The target was FlgN from Tissierellia, a member of a family of flagellar export chaperones; the sequence used may cover only one domain.

Target sequence: MKEDLVSELIEISEKKLSLLDEMLLLTKKQRTVISQEKQGNLNEIIDKKDKIIDEIDKLDKIFILKFSRYKLENKVESIDKIDVRDKPELKNLKDVITKITSTLMAISIIDKENNLEIKDKLEDVKENLKKVKDGYRAYKGYNKKVKGSILIDEKR

Starting minibinder sequence: MDRRSSEDSSRQLVEILARLTKAIFSGSDPKEPIESYDAFVDSRRYDPDDWVDRLLVRQFDILFRLVR

The site was mostly helical. It combined nonpolar target residues, including Ile53, Phe63, Ile64, Leu104 and Met105, with polar and charged ones such as Lys16, Asp57, Thr101 and Lys112. The binder met it mainly through its first and third helices. All structures and binding changes described here were computed, not measured in a laboratory. Each design added one binder mutation to the best design so far and was compared with it.

## Design 1: p.Leu17Gln

Leu17, in the binder's first helix, rested against the target's Thr101. Replacing it with glutamine yielded a looser predicted binder, so the starting design stayed. Gln17 made no lasting contact with the target, which suggested that a polar amide was a poor substitute for leucine's nonpolar surface.

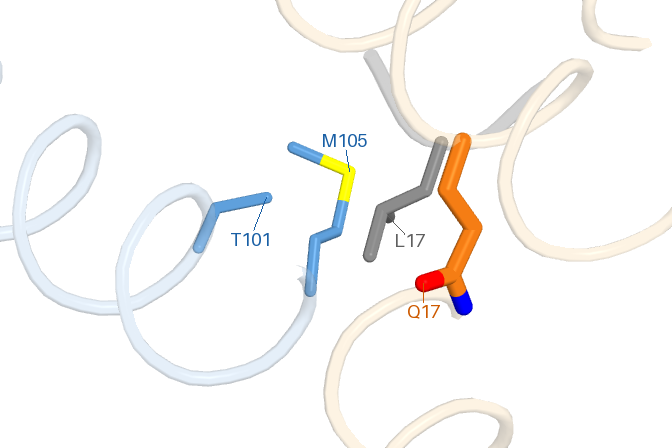
The p.Leu17Gln mutation near target Thr101 and Met105, with the old side chain in gray, the new one in orange and target residues in blue. Here and below, any dashes link polar atoms that lie close in one sampled model; the text follows the consensus of the predictions, so the two can differ.

## Design 2: p.Arg54Leu

Arg54, in the third helix, only grazed the target's Ile53. With leucine there, the modelled complex held about as well as before, and the mutation was not kept. Leu54 also just brushed Ile53, probably too lightly to matter. Elsewhere, binder Thr21 gained a hydrogen bond to target Thr101, and binder Arg58 lost its salt bridge to target Asp60.

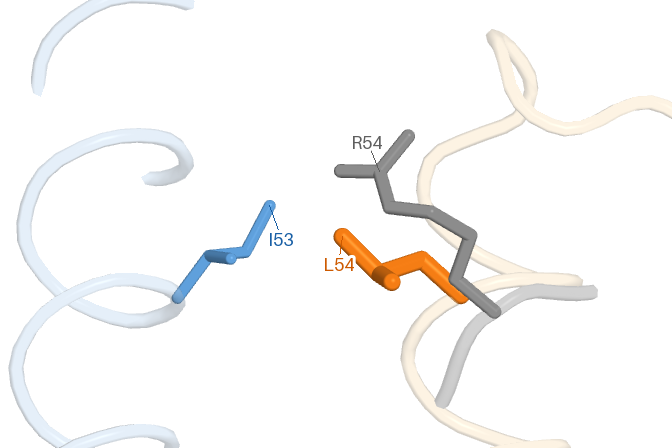
The p.Arg54Leu mutation beside target Ile53.

## Design 3: p.Arg65Ala

Arg65, late in the third helix, lay against the target's Ile64 and made a backbone hydrogen bond with its Lys71. The alanine variant's affinity was estimated to be higher, and it became the best design so far.

Ala65 kept both interactions, so the long, charged side chain appeared unnecessary. Binder Leu66 now reached target Phe63, and the changes at Thr21 and Arg58 seen in design 2 recurred. Alanine favors helices and may have helped seat this end of the binder.

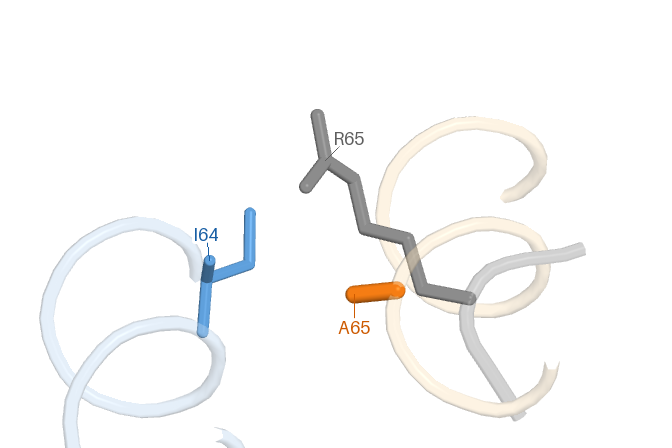
The p.Arg65Ala mutation beside target Ile64.

## Design 4: p.Glu7Asn

Glu7, early in the first helix, had no consistent partner on the target. With asparagine in its place, predicted binding stayed put, and the mutation was left behind. Asn7 did lean on the target's Lys112, but touching a flexible lysine at the edge of a site probably offers little.

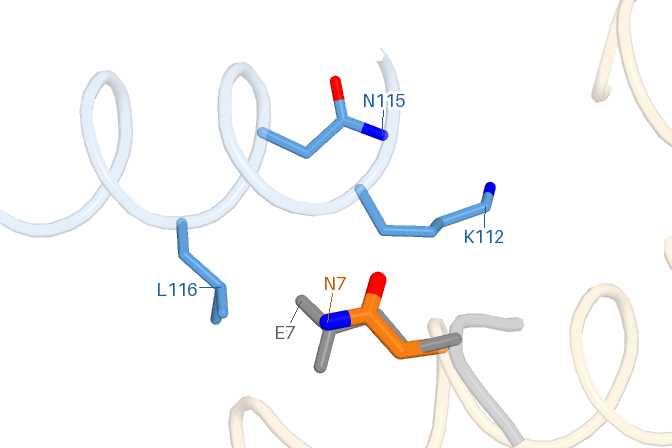
The p.Glu7Asn mutation near target Lys112, Asn115 and Leu116.

## Design 5: p.Ala18Val

Ala18, in the first helix, made only glancing contact with the target's Thr101. Valine here yielded a tighter predicted binder, which was carried forward with Ala65 as the best design so far. Val18 lightly touched both Thr101 and Met105 of the target. Its added methyl groups may have filled a little space beside them, though such faint contacts explained the gain only in part.

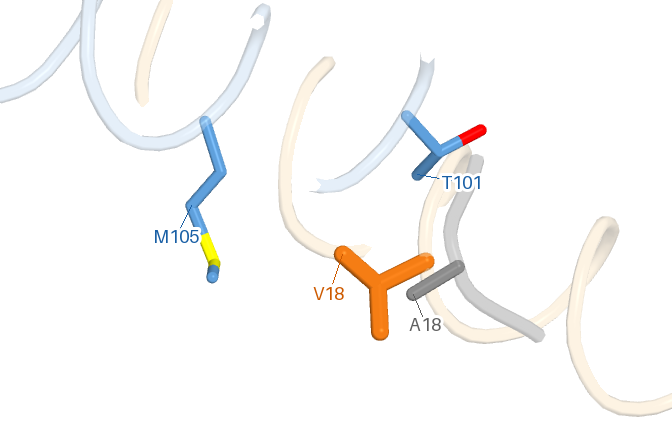
The p.Ala18Val mutation near target Thr101 and Met105.

## Design 6: p.Ile62Val

Ile62, in the third helix, sat against the target's Asp60, Phe63 and Ile64. Shortening it to valine left the modelled complex about as strong, and isoleucine was retained. Val62 reached the same residues, so a slightly smaller branched, nonpolar side chain seemed sufficient.

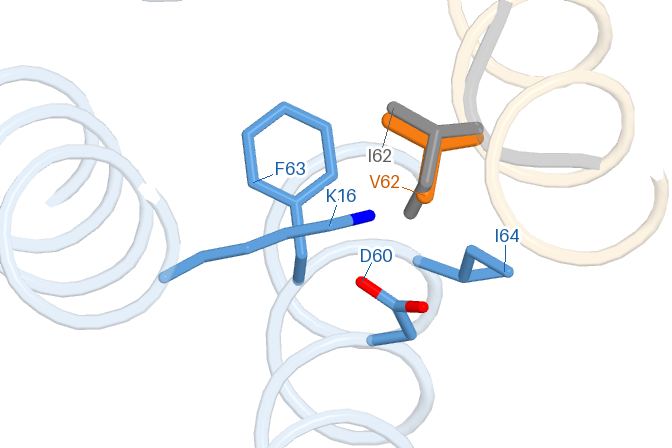
The p.Ile62Val mutation among target Lys16, Asp60, Phe63 and Ile64.

## Design 7: p.Trp51Gln

Trp51, at the start of the third helix, spread across the target's Met23, Lys49, Ile53, Ile107 and Asp111. The glutamine variant's estimated affinity was close to that of the best design so far, and it was not adopted.

Gln51 still touched target Lys49 and Ile53, and it hydrogen-bonded to the target's Asp50 and the backbone of its Ile46. Binder Leu55 picked up the contact with target Met23. These replacements may have offset the loss of the large ring.

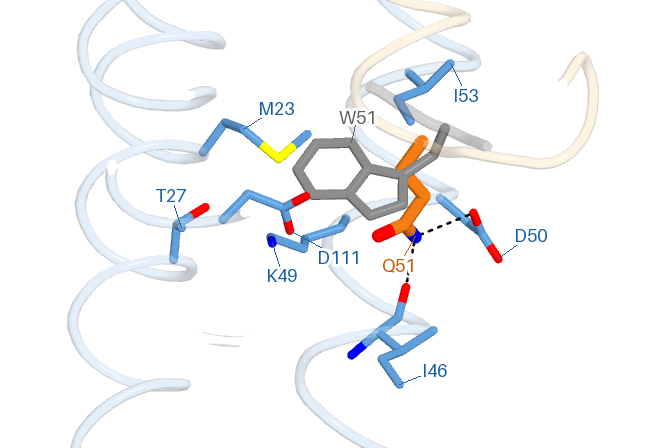
The p.Trp51Gln mutation among target Met23, Ile46, Lys49, Asp50, Ile53 and Asp111.

## Design 8: p.Thr21Leu

Thr21, in the first helix, both pressed against the target's Thr101 and hydrogen-bonded to it. With leucine instead, predicted binding went down sharply, and the mutation was rejected.

Leu21 touched target Thr98 and Thr101 but had no hydroxyl for the hydrogen bond, and binder Gln59 lost contact with target Ile100. Since that bond had appeared in design 2 without a net gain, leucine's bulk may also have mattered, perhaps by disturbing the fit of the helices.

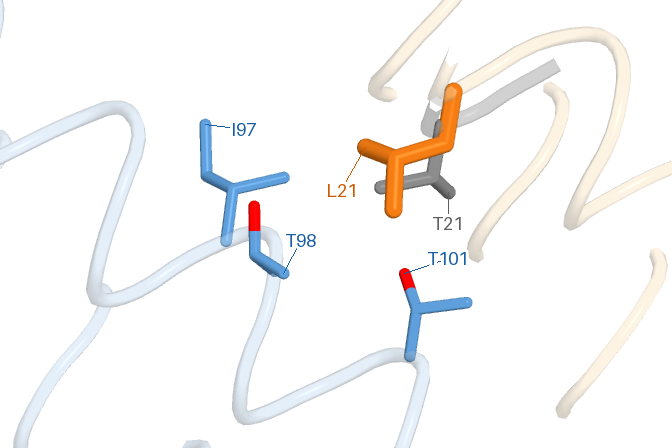
The p.Thr21Leu mutation near target Ile97, Thr98 and Thr101.

## Design 9: p.Arg4Glu

Arg4, near the binder's amino terminus, made no persistent contact with the target. Reversing its charge with glutamate yielded an equivalent predicted binder, so nothing was carried forward. Glu4 found no partner either, and was presumably too distant for its charge to count.

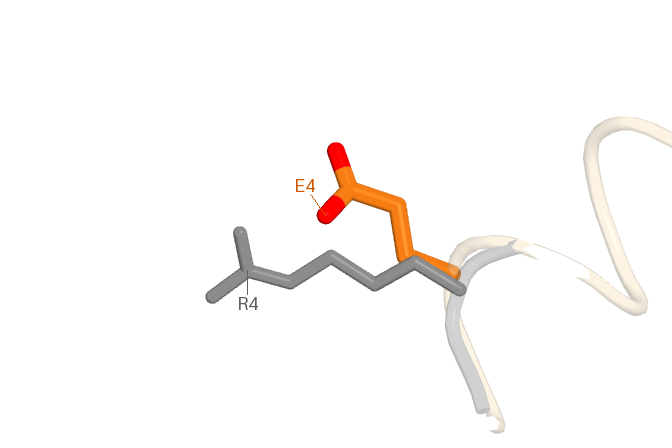
The p.Arg4Glu mutation, with no target residue close enough to be drawn.

## Design 10: p.Arg58Gly

Arg58, midway along the third helix, lay against the target's Asp57 and formed a salt bridge with it. After mutation to glycine, the complex was predicted to hold much as before, and Arg58 stayed. Gly58 merely skimmed target Asp60, while binder Arg54 took over the bridge to Asp57 and may have compensated.

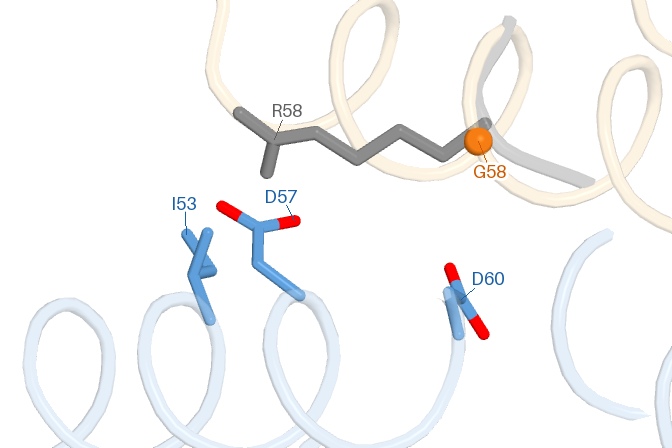
The p.Arg58Gly mutation near target Ile53, Asp57 and Asp60.

## Design 11: p.Val14Ala

Val14, in the first helix, nestled against the target's Met105. The alanine variant's affinity was estimated to be about the same, and it was set aside. Ala14 still reached Met105. Binder Arg11, Glu15 and Val18 gained contacts with target Ile109, Met105 and Thr101, respectively, so neighbors may have made up for the smaller side chain.

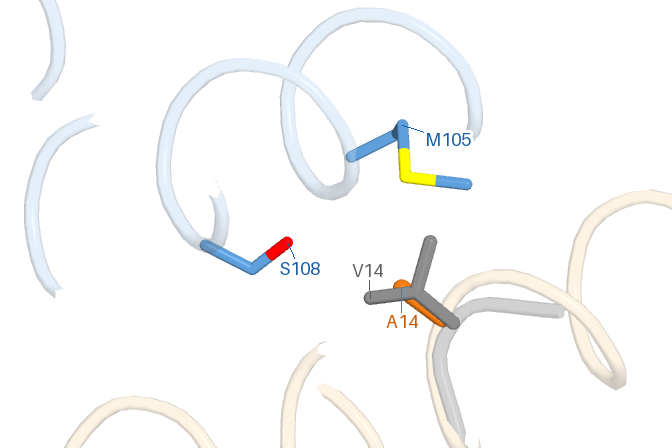
The p.Val14Ala mutation near target Met105 and Ser108.

## Design 12: p.Leu17Asp

Leu17 still rested on the target's Thr101 when it was changed to aspartate. Predicted binding fell steeply, and leucine was kept.

Asp17 remained against Thr101, but binder Thr21 lost both its packing and its hydrogen bond there. New contacts from binder Arg3 to target Leu116 and binder Arg58 to target Asp60 did not make up the difference. Together with design 1, this suggested that position 17 needed a nonpolar side chain; a charge is especially costly to shield from water.

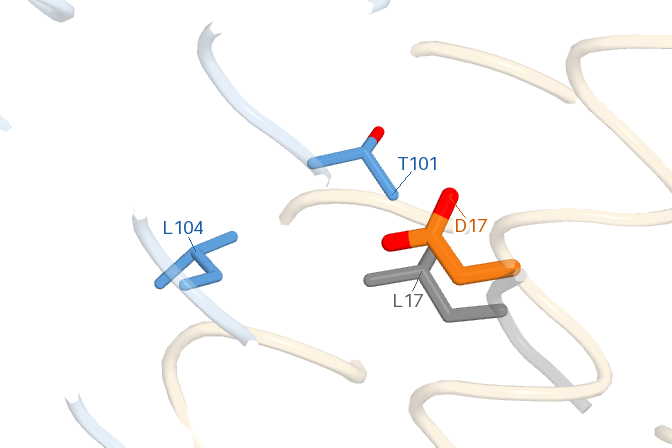
The p.Leu17Asp mutation near target Thr101 and Leu104.

## Design 13: p.Ile24Lys

Ile24, late in the first helix, lightly brushed the target's Ile79, Asp80 and Lys94. Lysine here yielded a looser predicted binder and was discarded. Lys24 formed a salt bridge with target Asp80, while binder Arg58 stopped packing against target Asp57. An exposed ion pair often contributes little, and this one may not have repaid the loss of isoleucine's nonpolar bulk.

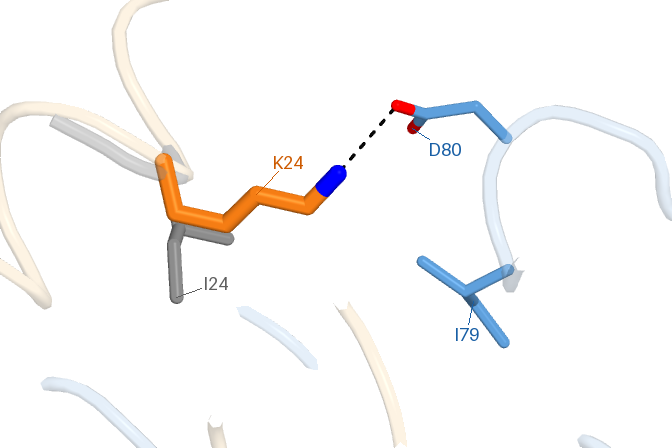
The p.Ile24Lys mutation near target Ile79 and Asp80.

## Design 14: p.Gln59Thr

Gln59, in the third helix, hydrogen-bonded to the target's Lys16 and lay against its Ile100 and Leu104. Owing to the threonine substitution, the modelled complex weakened greatly, so glutamine remained.

Thr59 preserved the bond to Lys16 and the contact with Leu104, but no longer reached Ile100. Glutamine's length therefore seemed important alongside its polar tip. Threonine, which branches close to the backbone, may also have suited the helix less well.

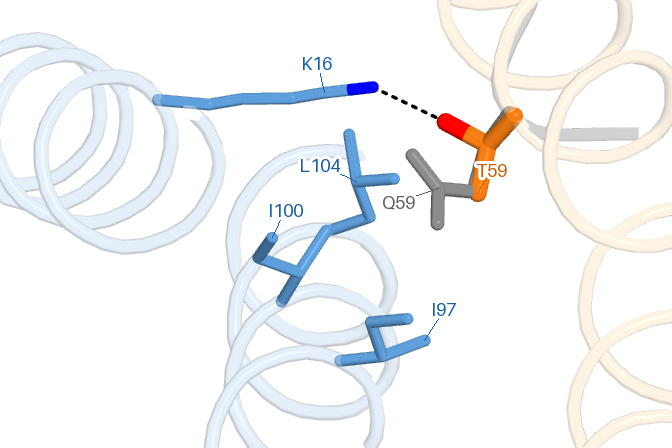
The p.Gln59Thr mutation among target Lys16, Ile97, Ile100 and Leu104.

## Design 15: p.Arg58Asn

Arg58, still paired with the target's Asp57, was next changed to asparagine. The estimated affinity was close to that of the best design so far, which stayed in place. Asn58 hydrogen-bonded to Asp57, suggesting that a positive charge was not required at this position.

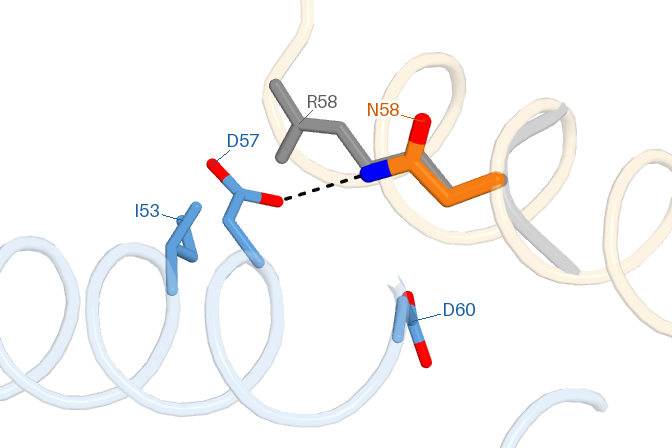
The p.Arg58Asn mutation near target Ile53, Asp57 and Asp60.

## Design 16: p.Arg58Ser

Serine then replaced the same arginine, removing its salt bridge to the target's Asp57. Predicted binding hardly moved, and the mutation was not retained. Ser58 hydrogen-bonded to target Asp60 instead. Given the glycine and asparagine results, this acidic patch seemed to accept several arrangements without favoring any.

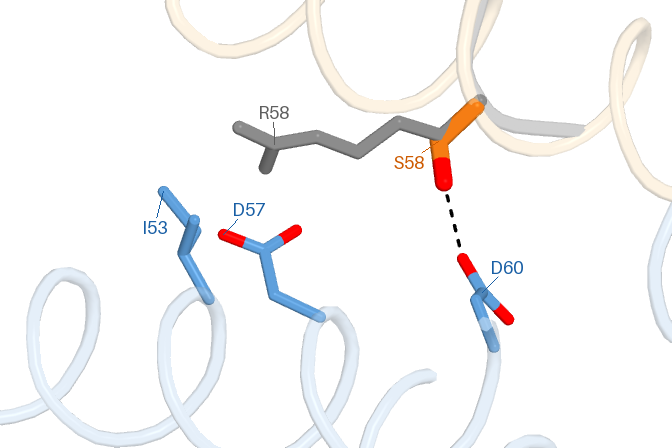
The p.Arg58Ser mutation near target Ile53, Asp57 and Asp60.

## Design 17: p.Arg54Gly

Arg54 had only its faint contact with the target's Ile53. Changing it to glycine yielded a binder predicted to be equivalent, and the mutation was not taken up. Gly54 had no lasting target contact. As with leucine in design 2, the side chain here appeared to matter little.

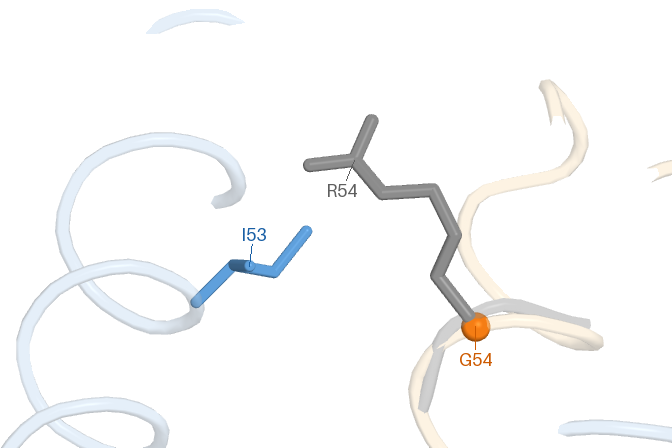
The p.Arg54Gly mutation near target Ile53.

## What the target wanted from a binder

The best design overall was design 5, carrying p.Arg65Ala and p.Ala18Val. It was predicted to bind far better than the starting design, with a confidently modelled interface.

Final sequence: MDRRSSEDSSRQLVEILVRLTKAIFSGSDPKEPIESYDAFVDSRRYDPDDWVDRLLVRQFDILFALVR

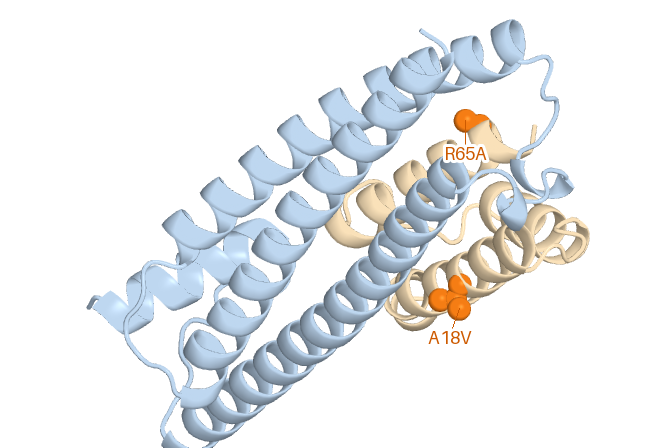
The final complex, with the target in pale blue, the binder in pale orange and the side chains that differ from the start as orange spheres.

The predictions placed the most sensitive part of the interface around the target's Ile100, Thr101 and Leu104. There they favored a nonpolar leucine at binder position 17, a small hydrogen-bonding threonine at 21, and a glutamine at 59, long enough to reach both target Lys16 and Ile100. They also preferred valine to alanine at 18, isoleucine to lysine at 24, and alanine to arginine at 65. Binder Phe25, Val52, Leu55, Leu56 and Leu66 supplied further nonpolar contacts but were never varied.

Binder positions 4, 7, 14, 51, 54, 58 and 62 tolerated the substitutions tried, although each was tested singly. The predictions argued against polarity or charge at 17, a bulkier nonpolar residue at 21, a shortened side chain at 59, and trading the nonpolar residue at 24 for a salt bridge.